Researcher: The target is nucleoid-associated protein HY679_04980 from Chloroflexota, with this sequence: MARGRGPRMPGNPGGGGGNLMAKLAKAQEEMAKTQEALAHERVQVSAGGGAVTVVISGAQRVQSVTVSPELLASGDAEMVGDILVAAINEAIEKSQILAAERLQAVTGGLGLPGM
The starting binder, a 63-residue miniprotein and our first reference, is: SVLDSMTPEMRGMNFIYQYADRLFERLRRKFEREGDAEKAAIYERFIEINRAHLRALWELAAQ

Predicted complex (target, then binder):
């Protein structure tokens, strides 16, 4: 069996580094676009049989909270507060899941070697 | 520090990958607590991919 030590491969100086930087710049652009798009996506959550509705963005920014006239007329402030907490916490969680799904799609598609 | 050797674009990527790491880790823990091993494994895989991107970015910054 012949010894397997060969000379260093010439002819690829720096080319791989430039390609990797271009892929990183592309990835930054795609993730920035994703974060911008998330700020405009809306998730709607309802609780208390529809008595409370929360609209939240994909960036975890609450856009609106609607309380039904029937719930307000109940006079039960503690019940209103409990339903609000439930609706808002669910909205935050759904917004986080949406954001994670969008970021997964971008990071999974980058194709960076060894990453 | 490695951050001092980063370009503004590299610092932006570092911020985004670290934000993604915290979000995926939060969701992995949530699904583990809920007993949803399949979803927890999905986020664990994305944590691994995301951290590989961070390591590659930091290696570039260290050149």
């Amino acid at each position: 069996m012949a010894r397997g030590r060969g000379p260093r491969m010439p002819g690829n100086p720096g080319g791989g580094g430039g390609n990797l930087m271009a892929k990183l710049a592309k990835a930054q652009e795609e993730m920035a676009k994703t974060q911008e798009a998330l700020a405009h996506e809306r998730v709607q959550v309802s609780a208390g049989g529809g008595a409370v509705t929360v609209v939240i963005s994909g960036a975890q920014r609450v856009q609106s909270v609607t309380v039904s006239p029937e719930l307000l007329a109940s006079g039960d402030a503690e019940m209103v507060g409990d339903i609000l907490v439930a609706a808002i916490n669910e909205a935050i969680e759904k917004s986080q899941i949406l954001a994670a799904e969008r970021l997964q799609a971008v990071t999974g598609g980058l194709g960076l070697p060894g990453m | 520090s490695v951050l001092d050797s980063m370009t503004p674009e590299m610092r932006g990527m570092n911020f985004i990958y670290q934000y993604a790491d915290r979000l995926f880790e939060r969701l992995r823990r949530k699904f583990e607590r809920e007993g949803d091993a399949e979803k927890a494994a999905i986020y664990e895989r994305f944590i691994e991919i995301n951290r590989a991107h961070l390591r590659a970015l930091w290696e570039l910054a260290a050149q």
Every structure here is a computed model, and every verdict on binding is a model's score of those predicted interfaces, not a measurement.

What would you expect if M to W at position 13 and R to Q at position 26 were applied to the binder and then tested against the target? Both sit on its first helix. M13 packs against the target's A27 and Q28, while R26 only brushes Q96.

Modeller: Expect weaker binding, probably. The reference stays as it is. The model can't place this variant reliably, so there are no new contacts to read. One possible reason is size: W is much bulkier than M, and may not fit where M13 lies against A27. The two mutations come together, so neither can be blamed alone.

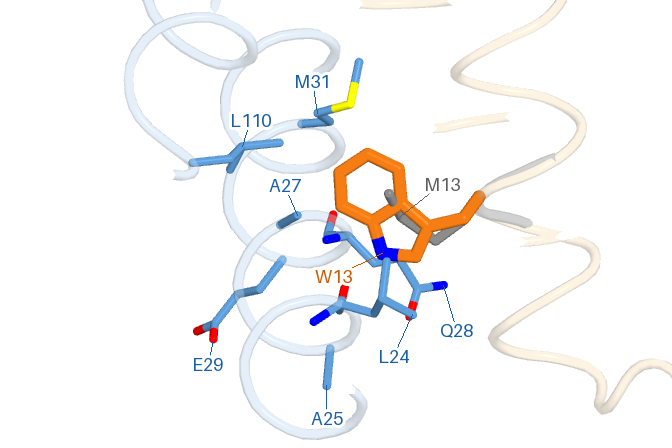
Close-up of M to W at position 13 laid onto the earlier pose, near the target's L24, A27, Q28 and M31, with the old side chain gray, the new one orange and the target's residues blue. Only one of the repeated predictions is pictured each time, with dashes for its possible hydrogen bonds; only those that persist from model to model count as bonds in the text.

Researcher: Does combining G to T at position 12 with F to L at position 31 reduce how well the binder holds onto the target? G12, on the first helix, has no lasting contact, and F31, further along it, grazes the target's I97.

Modeller: Yes, the hold is predicted to be reduced, and the reference is kept. Again the variant has no dependable pose, so its contacts stay unknown. L is greasy like F but lacks the flat ring, which may matter beside I97. T also adds bulk where G had none, and the step doesn't separate the two effects.

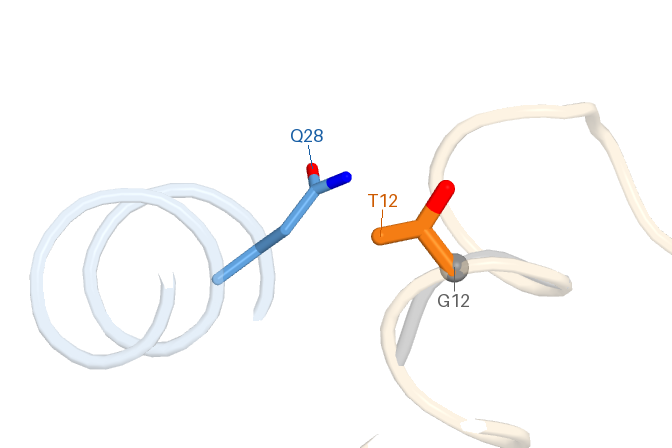
Close-up of G to T at position 12 laid onto the earlier pose, with the target's Q28.

Researcher: Would a variant with Y to F at position 43 and F to K at position 46 outcompete the reference for the target? Both residues are on the second helix, Y43 packing on the target's A100 and F46 on its Q104.

Modeller: Plausibly it would lose, so the reference doesn't change. The predicted placement is too uncertain to show what F43 or K46 would touch. The likelier burden is K46, which puts a charge where a greasy ring had been, whereas Y to F only removes a hydroxyl. That is an inference, because the two mutations are tested as a pair.

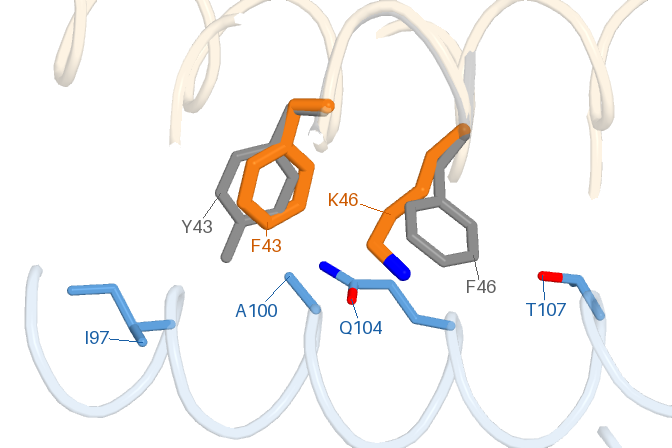
Close-up of Y to F at position 43 and F to K at position 46 laid onto the earlier pose, with the target's I97, A100, Q104 and T107.

Researcher: How do E to R at position 34 and A to L at position 40 affect this binder compared with the reference? E34 is at the end of the first helix and A40 on the second, and neither has a steady contact with the target.

Modeller: Together they probably outperform the reference, so both are carried forward. R34 now forms a salt bridge with the target's E93, and opposite charges meeting there is the likeliest benefit. L40 still touches nothing on the target. The whole pose also shifts: T7 gains M21, E9 gains A25 and F31 packs on I97, while Y17 loses M31 and Y19 loses its hydrogen bond to Q60. The gain therefore can't be pinned on R34 alone.

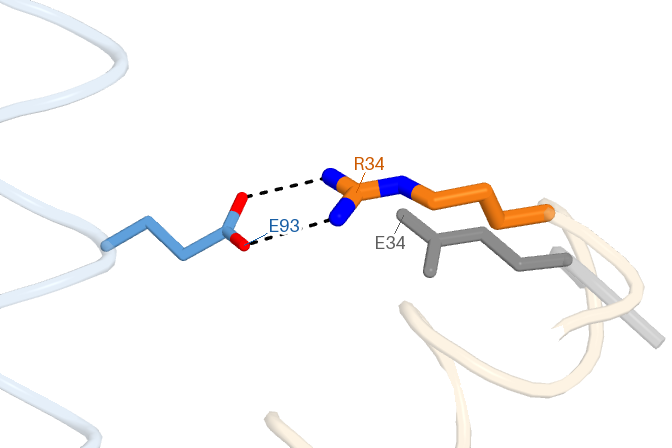
Close-up of E to R at position 34 with the target's E93.

Researcher: What would you expect if S to K at position 5 and Y to F at position 43 were applied to the new reference? S5 is in the loop before the first helix and skims the target's R5. Y43 packs on A100.

Modeller: Expect much stronger binding, probably, and this pair becomes the reference. F43 now packs on the target's I97, and a ring without a hydroxyl plausibly suits that greasy neighbour better. K5 has no steady contact. Elsewhere E9 gains a backbone hydrogen bond to Q28, M13 reaches L24 and I16 reaches Q28, while L23 loses Q96 and H53 loses T107. F43 looks the more likely contributor, but the step doesn't isolate it.

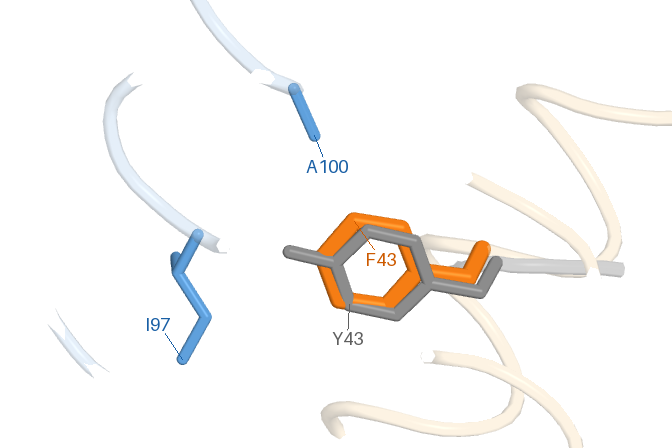
Close-up of Y to F at position 43 with the target's I97 and A100.

Researcher: Does taking K back to S at position 5, along with F to K at position 46, reduce how well the binder holds on? K5 touches nothing steadily, and F46 packs on the target's Q104.

Modeller: Yes, the predicted hold is reduced, and the reference stays. K46 still packs on Q104, but F43 loses I97, while A52 picks up M115. S5 is as free of contacts as K5 was, so suspicion falls on K46, whose charge is a poor stand-in for a greasy ring. F to K at 46 has now appeared in two weaker pairs, though never by itself.

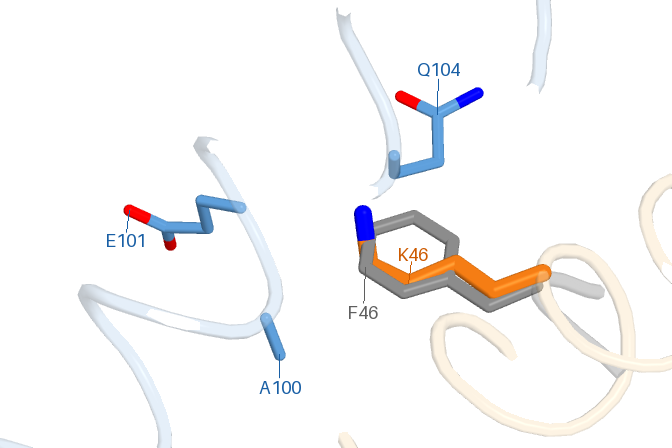
Close-up of F to K at position 46 with the target's A100, E101 and Q104.

Researcher: Would a variant with I to L at position 16 and F to L at position 24 outcompete the reference? Both are on the first helix. I16 packs on the target's Q28 and M31, and F24 on A100, L103 and Q104.

Modeller: Plausibly not; it is predicted to lose by a wide margin, and the reference holds. No pose is reliable enough to show new contacts. F24 touches three target residues, and L is smaller and has no ring, so it probably fills that site less well. I to L is a subtler change of shape, and its share of the loss is unknown.

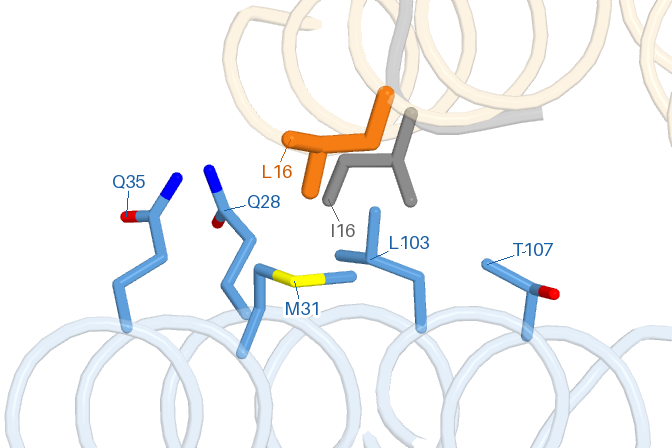
Close-up of I to L at position 16 with the target's Q28, M31, Q35, L103 and T107.

Researcher: How do T to L at position 7 and A to Y at position 20 affect the binder? T7, in the loop, packs on the target's M21, and A20, on the first helix, packs on L103.

Modeller: They probably underperform the reference badly, so it is retained. The binder settles in a different pose. L7 has no steady contact, while Y20 packs on the target's A47, A86 and A87 and hydrogen-bonds to E90 and to the backbone of A87. Those contacts belong to another arrangement, not an improved version of the old one. A large Y probably can't sit where small A20 lay against L103, although L7 may share the blame.

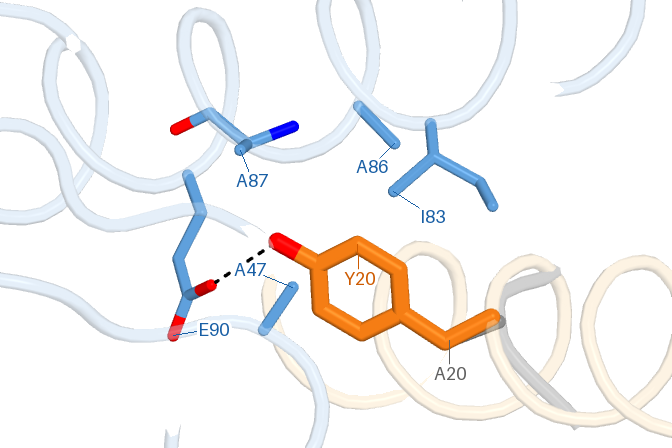
Close-up of A to Y at position 20, with the old binder laid onto the new pose, near the target's A47, I83, A86, A87 and E90.

Researcher: What would you expect from A to S at position 56 and L to I at position 60? Both are near the end of the second helix, where A56 packs on the target's L112 and M115, and L60 on L20.

Modeller: Expect much weaker binding, likely; the reference is unchanged. Locally that is surprising, since S56 hydrogen-bonds to the backbone of P113 and I60 touches both L20 and P113. Elsewhere, E9 loses L24 and its backbone hydrogen bond to Q28, even as L23, A52 and H53 make new contacts. The contacts don't clearly account for so large a drop.

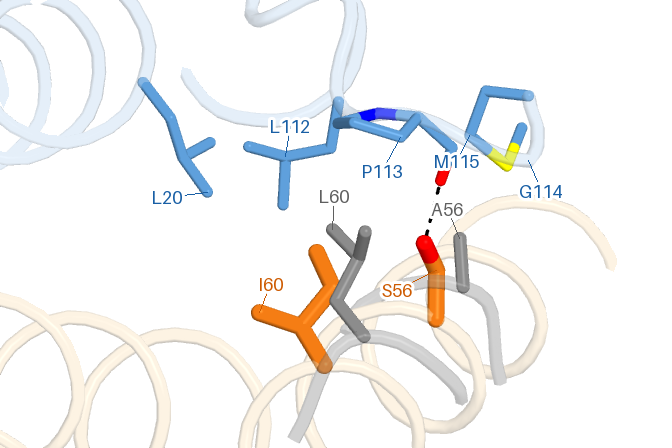
Close-up of A to S at position 56 and L to I at position 60 with the target's L20, L112, P113, G114 and M115.

Researcher: Do T to Y at position 7 and F to Y at position 31 loosen the binder's hold? T7 packs on the target's M21, and F31 now packs on E93 and I97.

Modeller: Yes, the hold is predicted to be greatly reduced, so the reference remains. The model offers no trustworthy pose. At 31 the ring is kept but a polar hydroxyl is added, which may sit badly against I97. Y7 is also far larger than T7, and the pair can't tell us which change matters more.

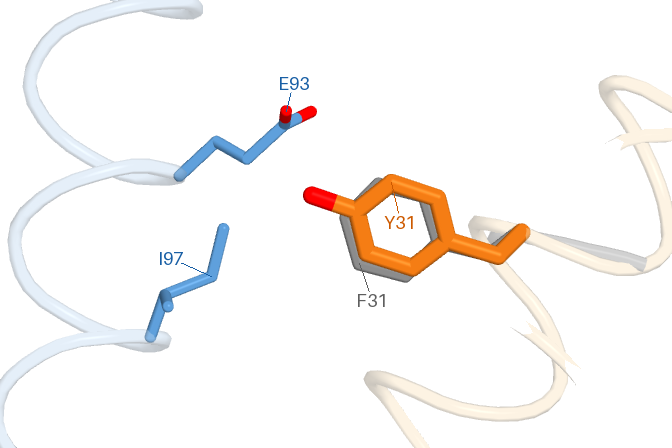
Close-up of F to Y at position 31 laid onto the earlier pose, with the target's E93 and I97.

Researcher: Would F to R at position 43 with F to Y at position 46 outcompete the reference? F43 packs on the target's I97, and F46 on Q104.

Modeller: Plausibly it would lose, and heavily; the reference stands. R43 gives up I97 for a hydrogen bond to Q104, and Y46 still packs on Q104. Replacing a greasy ring with a charged chain beside I97 is the likeliest harm. E9 also loses L24 and its backbone hydrogen bond to Q28, and M10 loses M21, so the damage reaches beyond the mutated positions.

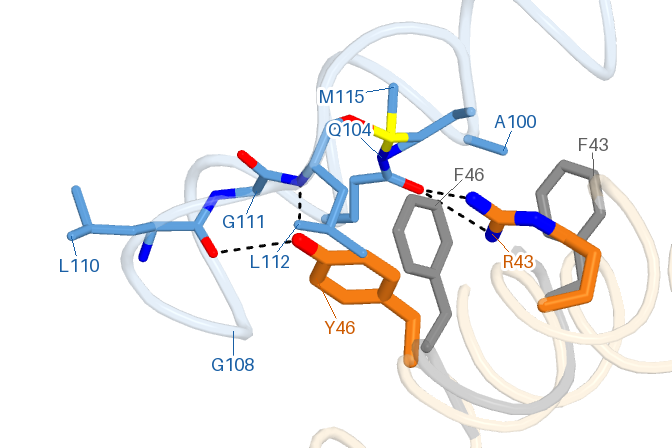
Close-up of F to R at position 43 and F to Y at position 46 with the target's A100, Q104, G108, L112 and M115.

Researcher: How do Y to R at position 17 and A to F at position 56 compare with the reference? Y17, on the first helix, packs on the target's T107 and L112, and A56 on L112 and M115.

Modeller: The pair probably underperforms, and the reference is kept. R17 packs on M31 and T107 and hydrogen-bonds to the backbone of T107, while F56 reaches M9, L20 and M115. Yet both positions give up L112, T7 loses M21, and E9 loses L24 and its backbone bond to Q28. F is much larger than A, so crowding at 56 may be forcing those losses.

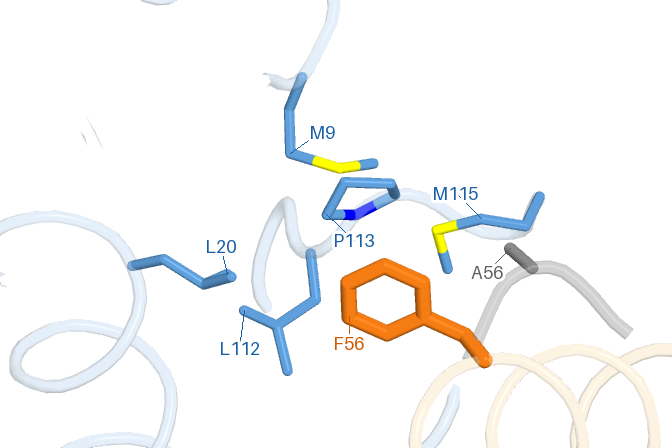
Close-up of A to F at position 56 with the target's M9, L20, L112, P113 and M115.

Researcher: What would you expect if Y to K at position 17 and R to N at position 34 were applied? Y17 packs on the target's T107 and L112, and R34 holds the salt bridge with E93.

Modeller: Expect much weaker binding, likely, with no change of reference. The variant's pose is too doubtful to read. N carries no charge, so it can't keep a salt bridge with E93, which is a plausible part of the loss. K17 also replaces an aromatic ring, so the step doesn't measure what the salt bridge is worth.

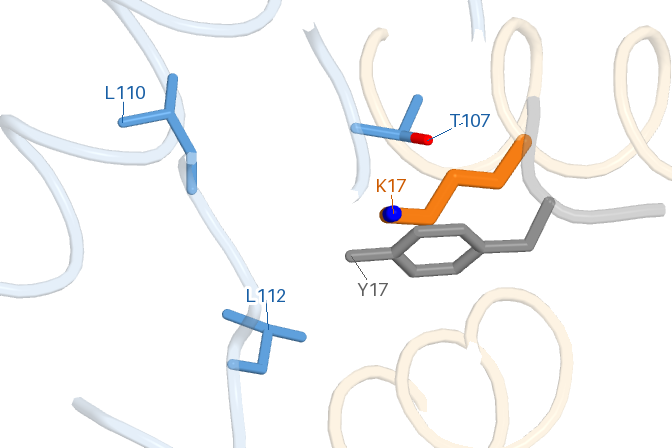
Close-up of Y to K at position 17 with the target's T107, L110 and L112.

Researcher: Do E to R at position 9 and A to K at position 20 reduce the hold? Both are on the first helix. E9 packs on the target's M21 and L24 and makes a backbone hydrogen bond to Q28, while A20 packs on L103.

Modeller: Yes, the predicted hold drops sharply, and the reference stays put. There is no solid pose to show where R9 or K20 goes. A long, charged K in place of small A20 probably suits greasy L103 poorly. Reversing the charge at 9 could matter too, and the two aren't separated.

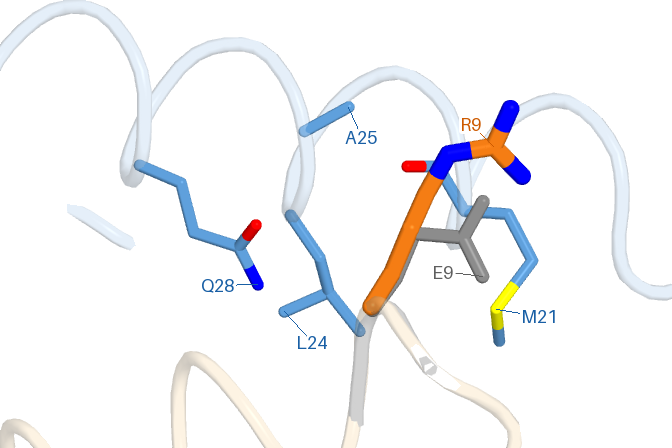
Close-up of E to R at position 9 laid onto the earlier pose, with the target's M21, L24, A25 and Q28.

Researcher: Would F to V at position 24 and L to M at position 57 outcompete the reference? F24 packs on the target's A100, L103 and Q104. L57, on the second helix, barely meets L112.

Modeller: Plausibly not; it is expected to lose by a large margin, and the reference survives. The new contacts can't be resolved with confidence. V is far smaller than F and would probably leave space beside A100 and L103. L57 has little contact to lose, so F24 is the stronger suspect, without being proven.

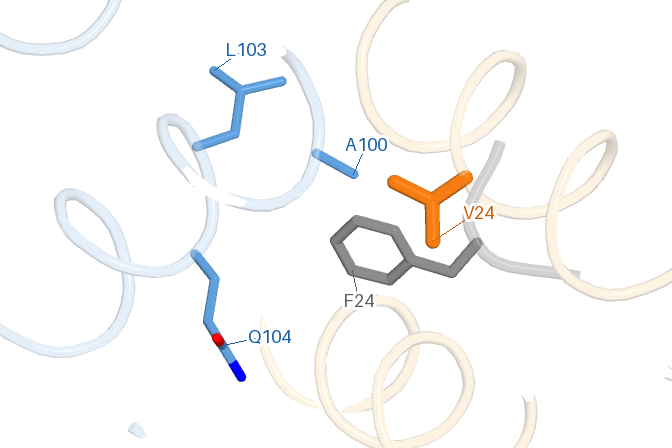
Close-up of F to V at position 24 with the target's A100, L103 and Q104.

Researcher: How do K to S at position 5 and H to G at position 53 affect the binder? K5 has no steady contact. H53, on the second helix, packs on the target's G108, L112 and M115 and hydrogen-bonds to the backbone of G111.

Modeller: They probably outperform the reference, and both are carried forward. The contacts don't explain it. S5 still touches nothing steadily, G53 only grazes L112 and M115, and the hydrogen bond to G111 is gone. M13 gains L110 but loses Q28, and A56 loses M115. The gain belongs to the pair, with no clear cause.

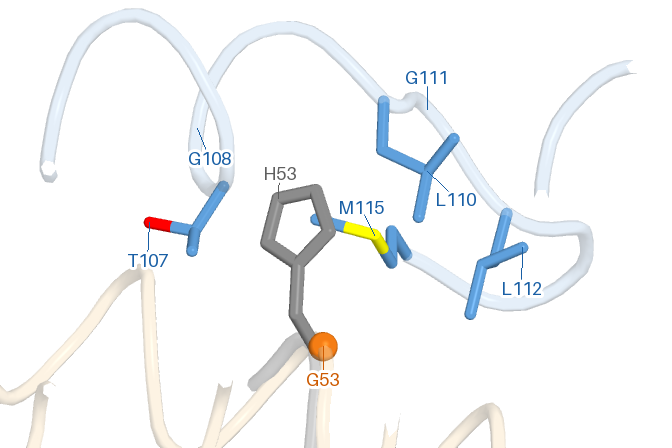
Close-up of H to G at position 53 with the target's T107, G108, L110, G111, L112 and M115.

Researcher: What would you expect from M to I at position 10 and A to L at position 56? M10, on the first helix, packs on the target's M21, and A56 on L112.

Modeller: Expect much weaker binding, likely, so the reference is not replaced. I10 keeps M21 and adds L24, but L56 only skims P113 and M115. Y19 loses M31 and L57 loses L112. The larger L at 56 may be disturbing the fit around L112, though I10 can't be cleared.

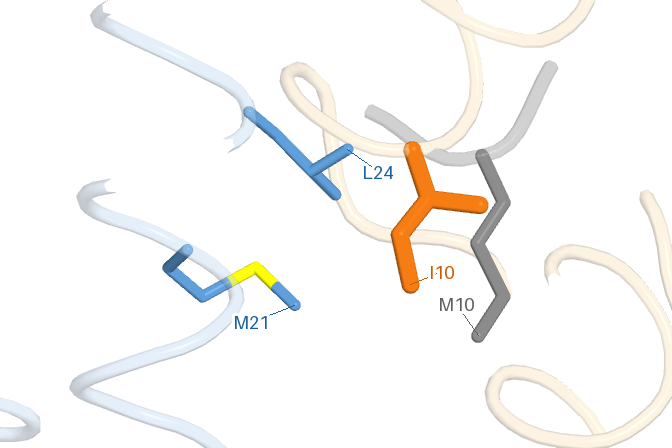
Close-up of M to I at position 10 with the target's M21 and L24.

Researcher: Which design stands as the best, and how does it differ from the start?

Modeller: It is the one from the step that brought in G53, and it is predicted to bind far better than the start. It carries R34, L40, F43 and G53, with S5 back to its original identity: SVLDSMTPEMRGMNFIYQYADRLFERLRRKFERRGDAEKLAIFERFIEINRAGLRALWELAAQ

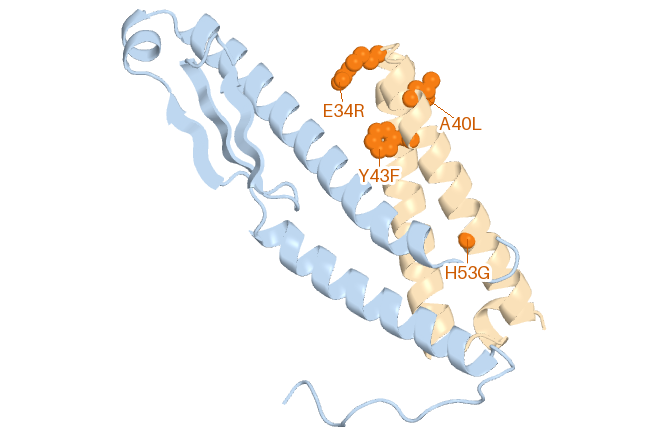
The whole final complex, with the target pale blue, the binder pale orange and the side chains that differ from the start shown as orange spheres.

Researcher: So what does this target want from a binder?

Modeller: The predictions favor a greasy first helix. M13, I16, L23, F24 and L27 lie along the target's L24, A27, M31, I97, A99, A100 and L103. F24 looks like a key position: it wants a full aromatic ring, and both smaller replacements, L and V, come with large predicted losses. F31 also seems best left as F, since L and Y each appear in weaker pairs.

Near the target's E93, positive charge is favored. R34 forms a salt bridge there, and K30 packs on the same residue. On the second helix, F43 suits I97 and F46 suits the patch around E101 and Q104; K or R at these positions goes with weaker predictions.

Small residues matter as well. A20 faces L103, and A56 sits by L112. Y or K at 20, and S, F or L at 56, all appear in losing pairs, so bulk is best avoided at both, and S at 56 shows that small size alone may not be enough. Y17, which packs on T107 and L112, is better kept aromatic than made R or K.

Every step changes two residues, so these are leanings, not isolated effects. The benefit that arrives with G53 remains unexplained, and it is a reminder that more contacts don't always mean a better prediction.